# Shaping a minibinder against a bacterial recombinase

The target is a recombinase family protein from Alphaproteobacteria, possibly a single domain of it.

Target sequence: MIIGVARTSTLEQVAGLEAQVRQLEEYGCERVYQEQVSSVGERVKLEEALGSLRADDKLVVTKLDRLARSVQHLGQIIDRVNSAGASLVILDMGGTAVDTSNATGKLILNVMSSVSQFEREMMLERQT

The starting design is a minibinder of 63 residues with three helices.

Starting sequence: MLEQFKALTKREQKKAIRILKYIVQEWENGARKSSDKLEIRMLRSRARKAKAIIAEFEAVYNQ

A model of the two together, with the target as the first chain:
Amino acid sequence: MIIGVARTSTLEQVAGLEAQVRQLEEYGCERVYQEQVSSVGERVKLEEALGSLRADDKLVVTKLDRLARSVQHLGQIIDRVNSAGASLVILDMGGTAVDTSNATGKLILNVMSSVSQFEREMMLERQT
Amino acid sequence: MLEQFKALTKREQKKAIRILKYIVQEWENGARKSSDKLEIRMLRSRARKAKAIIAEFEAVYNQ
């Protein structure tokens, strides 16, 4: 299943959220979870989307900042997606798409994980 | 990671380097905008480590 996630801030235009939904539907998303919340706010719809993931699903966002508040937060989301047997697609990351199901996307994940290893270990110790 | 990079096609290698440089730029932008000294150090440390890895990849890509 191809599952989209859309987000805009509580003070931003609803038209921006509708445009994200259209882009995700044009990509092929069969379900789109959407919310109006800051990137650091409680992500209820994101948690629902992540909890619904099954093997071979794709989680799709238009841009990184619609999904994650930071590259570290992105790493945590990717770990959950991978644990479900799914993959992540970011349609526009610096002018190009990233898909974690392919070799290039997997390498990018490995680099990001490697340079953030100390922080990940600290978070695991504090969140056990 | 260098072995994983070597296994990519030239086109894939170029794309990987471009995306990684974008991520480094985002970390540097975040450090420039942050008022939290610990966050600034963290973002700059990530950027520095990633730049070293990118330099290793570029050496392979250009040879």
């Amino acid at each position: 299943m191809i599952i989209g996630v859309a987000r805009t801030s509580t003070l931003e235009q609803v038209a921006g959220l509708e445009a994200q939904v259209r882009q995700l539907e044009e990509y092929g998303c069969e379900r789109v979870y959407q919310e109006q919340v800051s990137s650091v706010g409680e992500r209820v719809k994101l948690e629902e989307a992540l909890g619904s993931l099954r093997a071979d699903d794709k989680l799709v966002v238009t841009k990184l900042d619609r999904l994650a508040r930071s590259v570290q937060h992105l790493g945590q989301i990717i770990d959950r997606v991978n644990s479900a047997g799914a993959s992540l697609v970011i349609l526009d990351m610096g002018g190009t798409a990233v898909d974690t199901s392919n070799a290039t996307g997997k390498l990018i994940l490995n680099v990001m994980s490697s340079v953030s290893q100390f922080e990940r270990e600290m978070m695991l110790e504090r969140q056990t | 990671m260098l072995e994983q990079f070597k296994a990519l096609t030239k086109r894939e290698q170029k794309k990987a380097i471009r995306i990684l440089k974008y991520i480094v730029q985002e970390w540097e932008n975040g450090a420039r905008k942050s008022s939290d000294k610990l966050e600034i150090r963290m973002l700059r440390s990530r950027a520095r480590k990633a730049k070293a890895i990118i330099a290793e990849f570029e050496a392979v890509y250009n040879q």

The site centres on the target's helical stretch from A103 to R126, including hydrophobic L107, I108, V111, M112, V115 and F118 and acidic E119. Beside it lie helical V71, Q72 and L74 and a loop running from M93 to V98.

However plausible they look, all structures and outcomes here are computed, not measured. Each round edits the running best, initially the starting design, and is compared with it.

## Round 1

Problem: Which better describes the M42I variant: a stronger predicted binder than the running best, or a weaker one?

Solution: Neither; it is predicted to bind equivalently. On the binder's third helix, branched isoleucine rests against target E119 just as flexible methionine does. The edit is not kept.

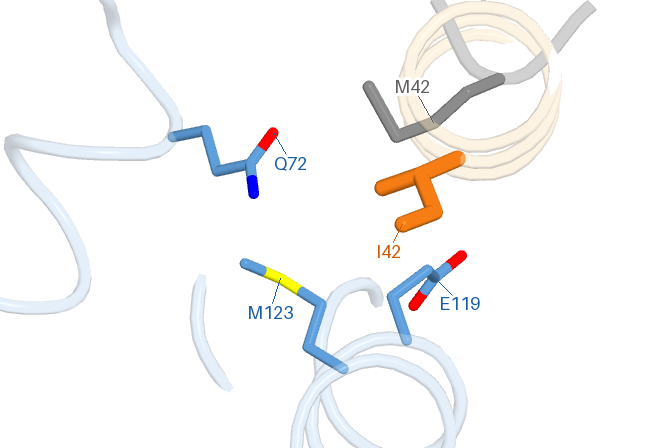
M42I near target Q72, E119 and M123, with the old side chain gray, the new one orange and target residues blue. The close-ups each come from a single predicted structure, whose polar contacts are dashed; the description keeps to bonds found in a majority of the models.

## Round 2

Problem: Up, down, or flat: predicted binding after M42I/A59E?

Solution: Flat. Binder I42 now reaches target M122 as well as E119, while position 59 makes no steady contact as either alanine or glutamate. Neither edit is kept.

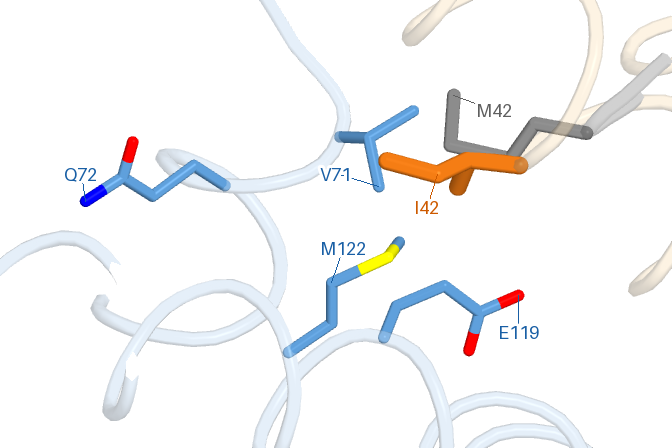
M42I with target V71, Q72, E119 and M122.

## Round 3

Problem: Can you tell whether S35D improves or worsens modelled binding?

Solution: Neither; it looks neutral and is set aside. This binder loop position has no steady target contact before or after. Elsewhere, binder M42 gains target M123, and binder R46 loses its hydrogen bond to target Q72, a bond that may therefore matter little.

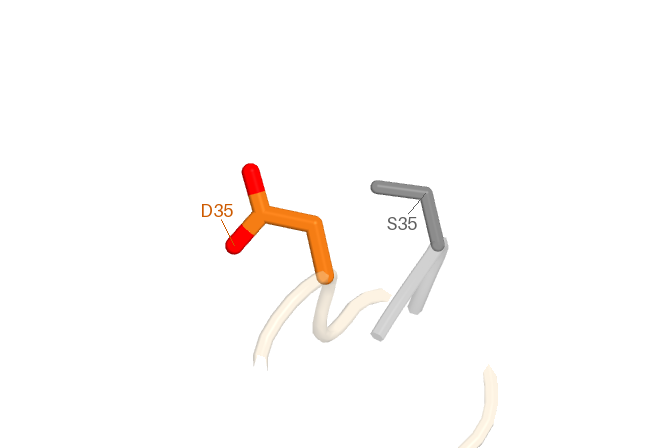
S35D, with no target residue close enough to draw.

## Round 4

Problem: In choosing designs to keep, should we expect I19Y to bind worse than the running best?

Solution: Yes, it is predicted to be worse, so I19 stays. From the binder's second helix, isoleucine nestles against target T96, V98 and I108. Tyrosine trades T96 for M93, and its rigid ring may be too bulky beside this loop.

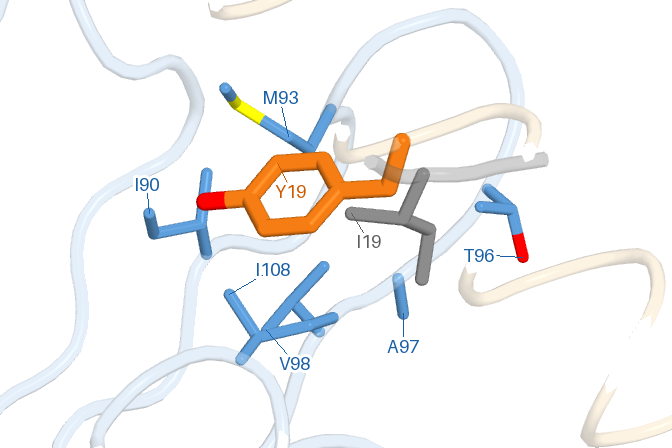
I19Y among target M93, T96, V98 and I108.

## Round 5

Problem: Does F5K/E12K improve the predicted affinity?

Solution: No, predicted affinity drops sharply, and the binder cannot be placed reliably. F5, on its first helix, had covered target L107, while E12 only grazed target T104. Putting a charge against leucine is a plausible cause, but the two discarded edits are not separated.

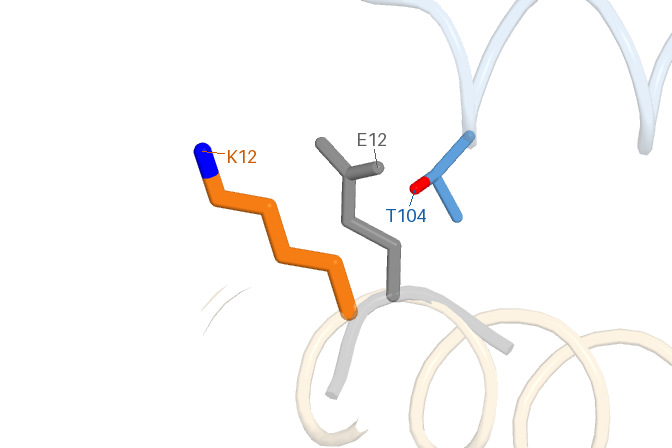
E12K near target T104, with the variant overlaid on the earlier design's pose.

## Round 6

Problem: Is the F5L/A50E variant a stronger predicted binder than the running best, or a weaker one?

Solution: A much weaker one, again without a trustworthy placement. Leucine offers target L107 less surface than phenylalanine does. Glutamate puts a charge on the third helix where alanine just brushed hydrophobic target V115. Either could be responsible, and both are dropped.

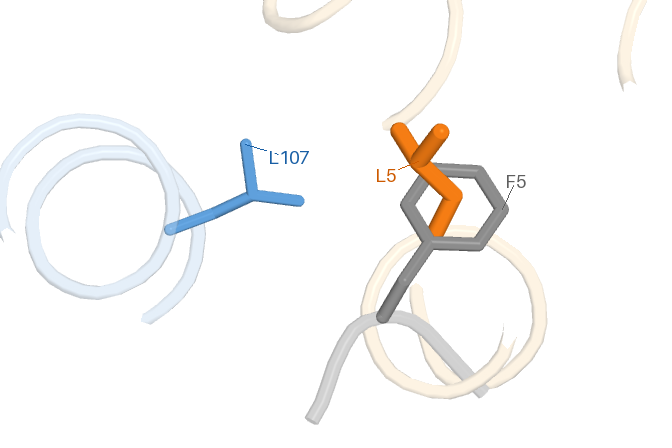
F5L beside target L107.

## Round 7

Problem: Up, down, or flat: computed binding after K49Q?

Solution: Flat, so lysine stays. Glutamine retains the third helix's contact with target V115 and adds F118, while binder M1 and R46 each lose a contact. Position 49 seems to contribute through its carbon chain more than its charge.

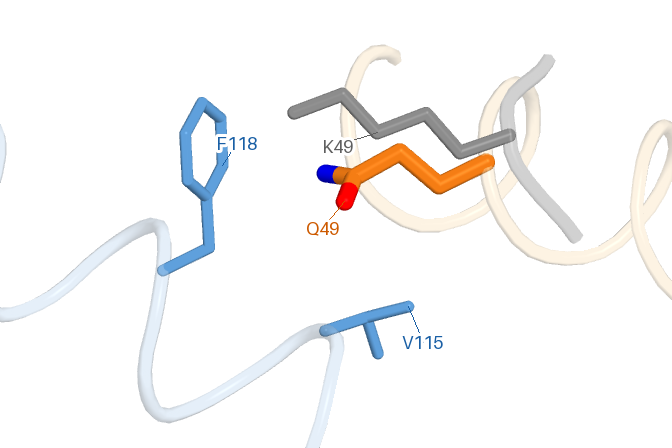
K49Q with target V115 and F118.

## Round 8

Problem: Does Y22L/W27L improve or worsen predicted binding?

Solution: It worsens it, and both edits are dropped. On the second helix, Y22 had lain against target M93 and G94, and W27 against V71 and V115. The leucines merely skim target G94 and M112, respectively, suggesting that they lack the rings' reach.

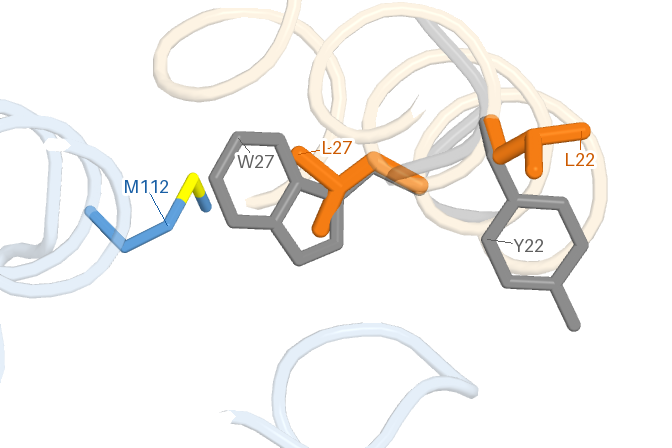
Y22L/W27L near target M112, with the old binder overlaid on the new pose.

## Round 9

Problem: Before we decide what to keep, should Y22H/R46T be expected to bind worse?

Solution: No, it is predicted to bind better and becomes the running best. Histidine preserves the packing on target M93 and G94 and hydrogen-bonds to the G94 backbone.

On the third helix, threonine gives up arginine's hydrogen bond to target Q72 and salt bridge with E119, but still touches V115 and E119 and adds V71. Binder S45 now hydrogen-bonds to target E119. A compact residue may suit these valines, though this round cannot divide the credit.

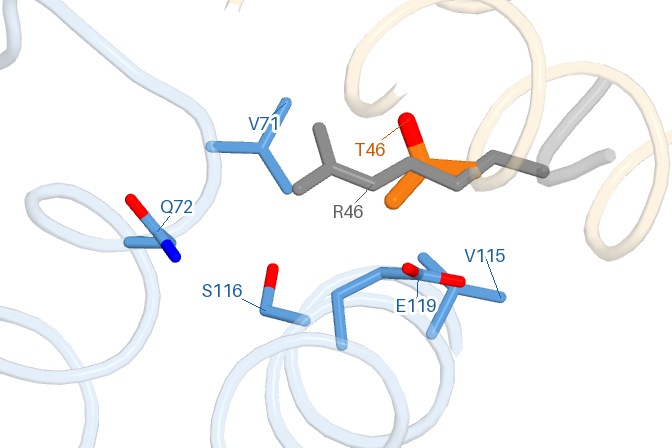
R46T among target V71, Q72, V115 and E119.

## Round 10

Problem: Could you say whether L8M/I19W improves the modelled affinity?

Solution: No, modelled affinity falls steeply, and both edits are discarded. In the binder's loop, methionine extends leucine's contact with target A103 to T104 and L107. Tryptophan adds target A97 and T104 and hydrogen-bonds to T96. These gains do not explain the loss, though crowding at 19 would agree with round 4.

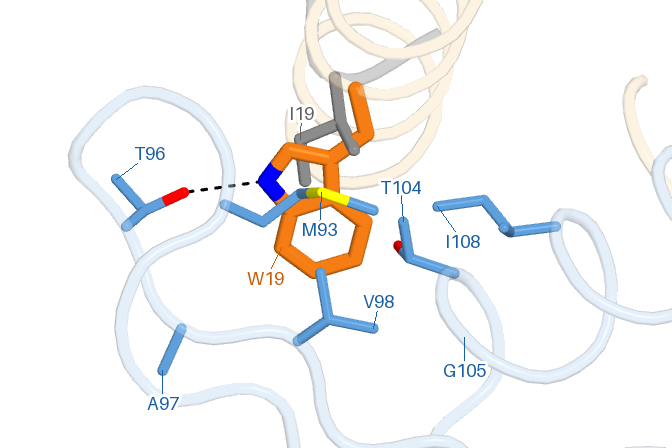
I19W among target M93, T96, A97, V98, T104 and I108.

## Round 11

Problem: Which describes L8F/R18M: a stronger predicted binder, or a weaker one?

Solution: A weaker one, so neither edit stays. Phenylalanine also spreads from target A103 onto T104 and L107. On the second helix, methionine loses arginine's faint contact with target G94 and T96. The cause is unclear, but again a wider footprint at 8 accompanies a loss.

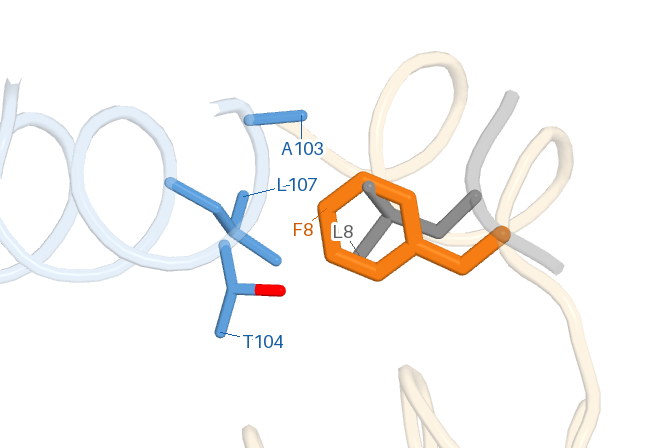
L8F with target A103, T104 and L107.

## Round 12

Problem: Up, down, or flat: expected binding after I19V/L38F?

Solution: Flat, and the pair is set aside. Valine lets go of target T96 but holds M93, V98 and I108. On the third helix, phenylalanine loses leucine's contact with target M123. Position 19 appears to tolerate a smaller branched residue better than a ring.

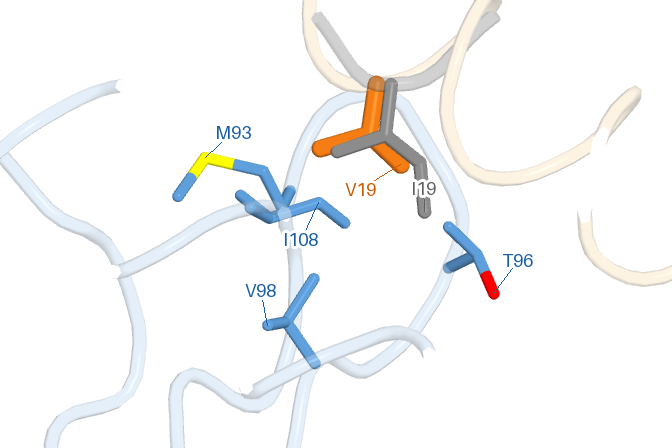
I19V among target M93, T96, V98 and I108.

## Round 13

Problem: Can you tell whether L20R/M42I helps or harms computed binding?

Solution: It harms it greatly, leaving no dependable binding arrangement, and is discarded. L20, on the second helix, had sat against target I108 and V111, where a charge would be costly to bury. Since M42I alone looks neutral in round 1, albeit in the starting design, arginine is the likelier cause.

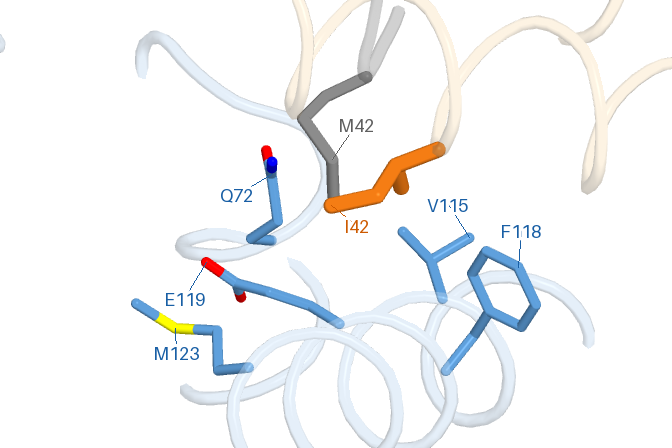
M42I near target Q72, F118, E119 and M123.

## Round 14

Problem: As we sort the designs, should we expect E12Q/W27M to bind worse than the running best?

Solution: Yes, it is predicted to be worse, and both edits go. Binder position 12 still only grazes target T104. Methionine at 27 keeps target V71 but swaps V115 for M112, so losing tryptophan's broad ring is the more probable explanation.

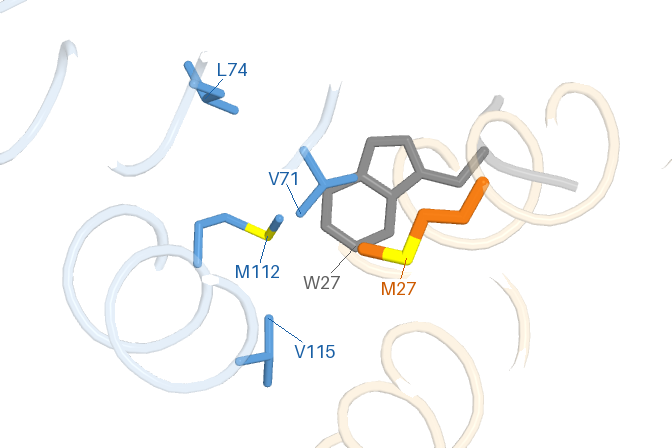
W27M among target V71, L74, M112 and V115.

## Round 15

Problem: Does H22Y/M42I raise the predicted affinity?

Solution: Yes, predicted affinity improves, making this the running best. The restored tyrosine covers target M93 and G94 without histidine's hydrogen bond. Isoleucine keeps target E119 but gives up Q72 and M123. These contacts do not explain the gain, and neither edit is isolated here. Still, histidine seems to have been dispensable, which points to R46T in round 9.

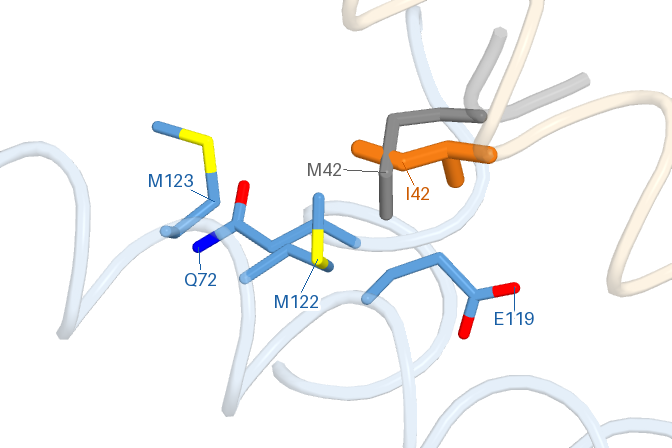
M42I with target Q72, E119, M122 and M123.

## Round 16

Problem: Is W27Y/I42V modelled as a stronger binder than the running best, or a weaker one?

Solution: A weaker one, so W27 and I42 remain. Valine keeps target E119 and adds M123, while tyrosine touches target V71 but misses V115. Every replacement for binder W27 so far loses V115 and fares worse, although each comes with a second edit.

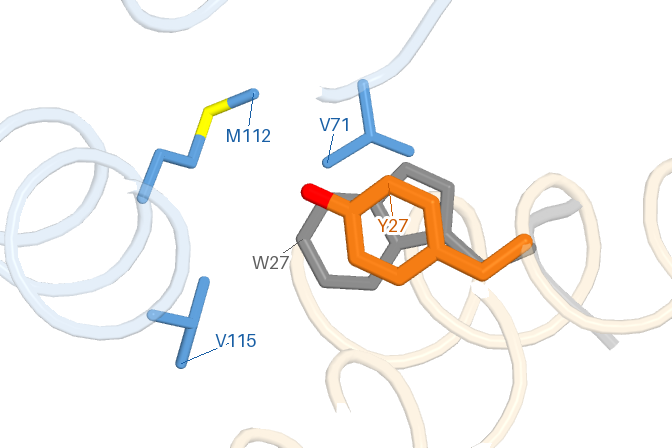
W27Y with target V71, M112 and V115.

## Round 17

Problem: Up, down, or flat: predicted binding after F5Y/D36M?

Solution: Flat, and neither is kept. Tyrosine covers target L107 as phenylalanine does, consistent with a preference for a ring at binder position 5. Loop position 36 has no steady target contact either way.

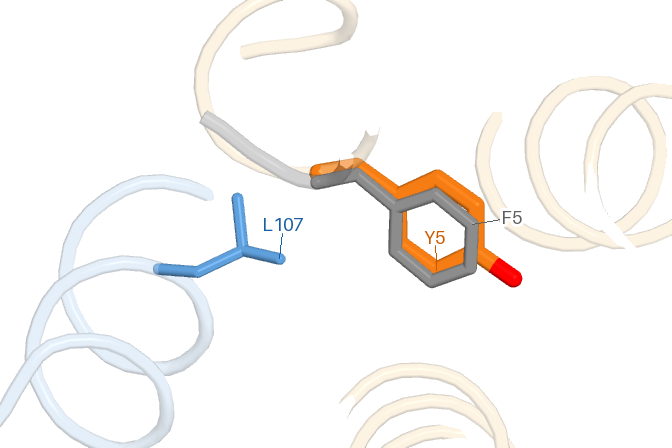
F5Y beside target L107.

## Round 18

Problem: Does S45R improve or worsen modelled binding?

Solution: It improves it and gives a new running best. Serine on the third helix has by now no steady target contact. Arginine lies against target F118 and forms a salt bridge with E119. Its long chain and positive tip plausibly suit this pairing of a ring and an acid.

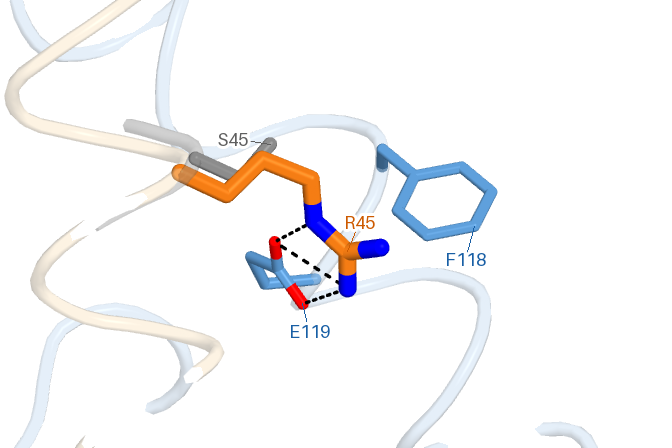
S45R with target F118 and E119.

## Round 19

Problem: In deciding what to keep, should we expect T46R to bind worse than the running best?

Solution: Yes, it is predicted to be far worse, so threonine stays. Arginine keeps target V115, loses V71 and forms a salt bridge with E119, while binder R45 loses its own. The neighbouring arginines may compete for one acid. This single edit supports threonine at 46, at least alongside R45.

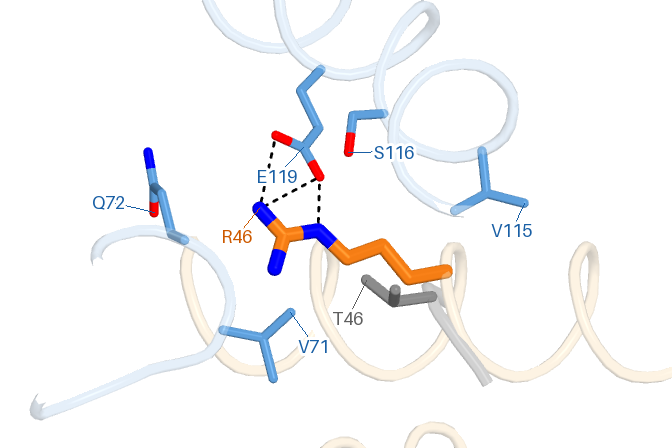
T46R among target V71, Q72, V115 and E119.

## What this target wants

The best design is that of round 18, carrying M42I/S45R/R46T. It is predicted to bind far better than the start, with a confidently modelled interface.

Final sequence: MLEQFKALTKREQKKAIRILKYIVQEWENGARKSSDKLEIRILRRTARKAKAIIAEFEAVYNQ

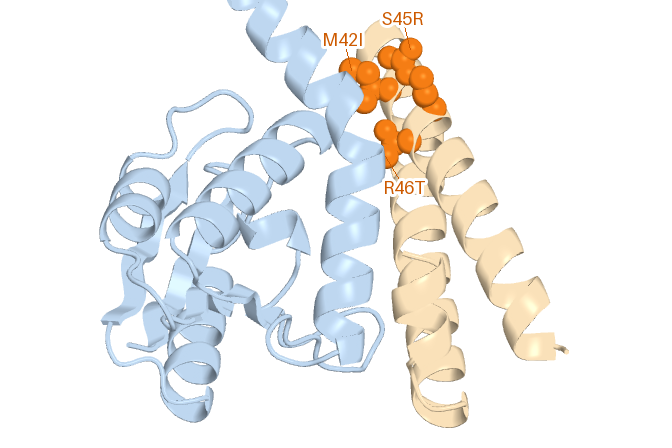
The final complex, with the target pale blue, the binder pale orange and side chains that differ from the start as orange spheres.

The predictions favor hydrophobic cover along the target's helix: an aromatic at binder position 5 over L107, leucine at 20 against I108 and V111, and tryptophan at 27 spanning V71 and V115. Beside the target's loop, they favor a modest branched residue at 19 and a ring at 22. Binder M1, Q4, I23, I53 and F57 also contribute contacts but are untested.

On the third helix, they favor compact threonine at 46 against target V71 and V115, with arginine at 45 meeting F118 and E119. Isoleucine suits 42, though it shows no benefit alone.

They disfavor large rings at 19 and a second arginine at 46. Paired edits also suggest avoiding charges at 5, 20 and 50, longer or bulkier residues at 8, and smaller ones at 27. Extra contacts alone do not reliably improve predicted binding.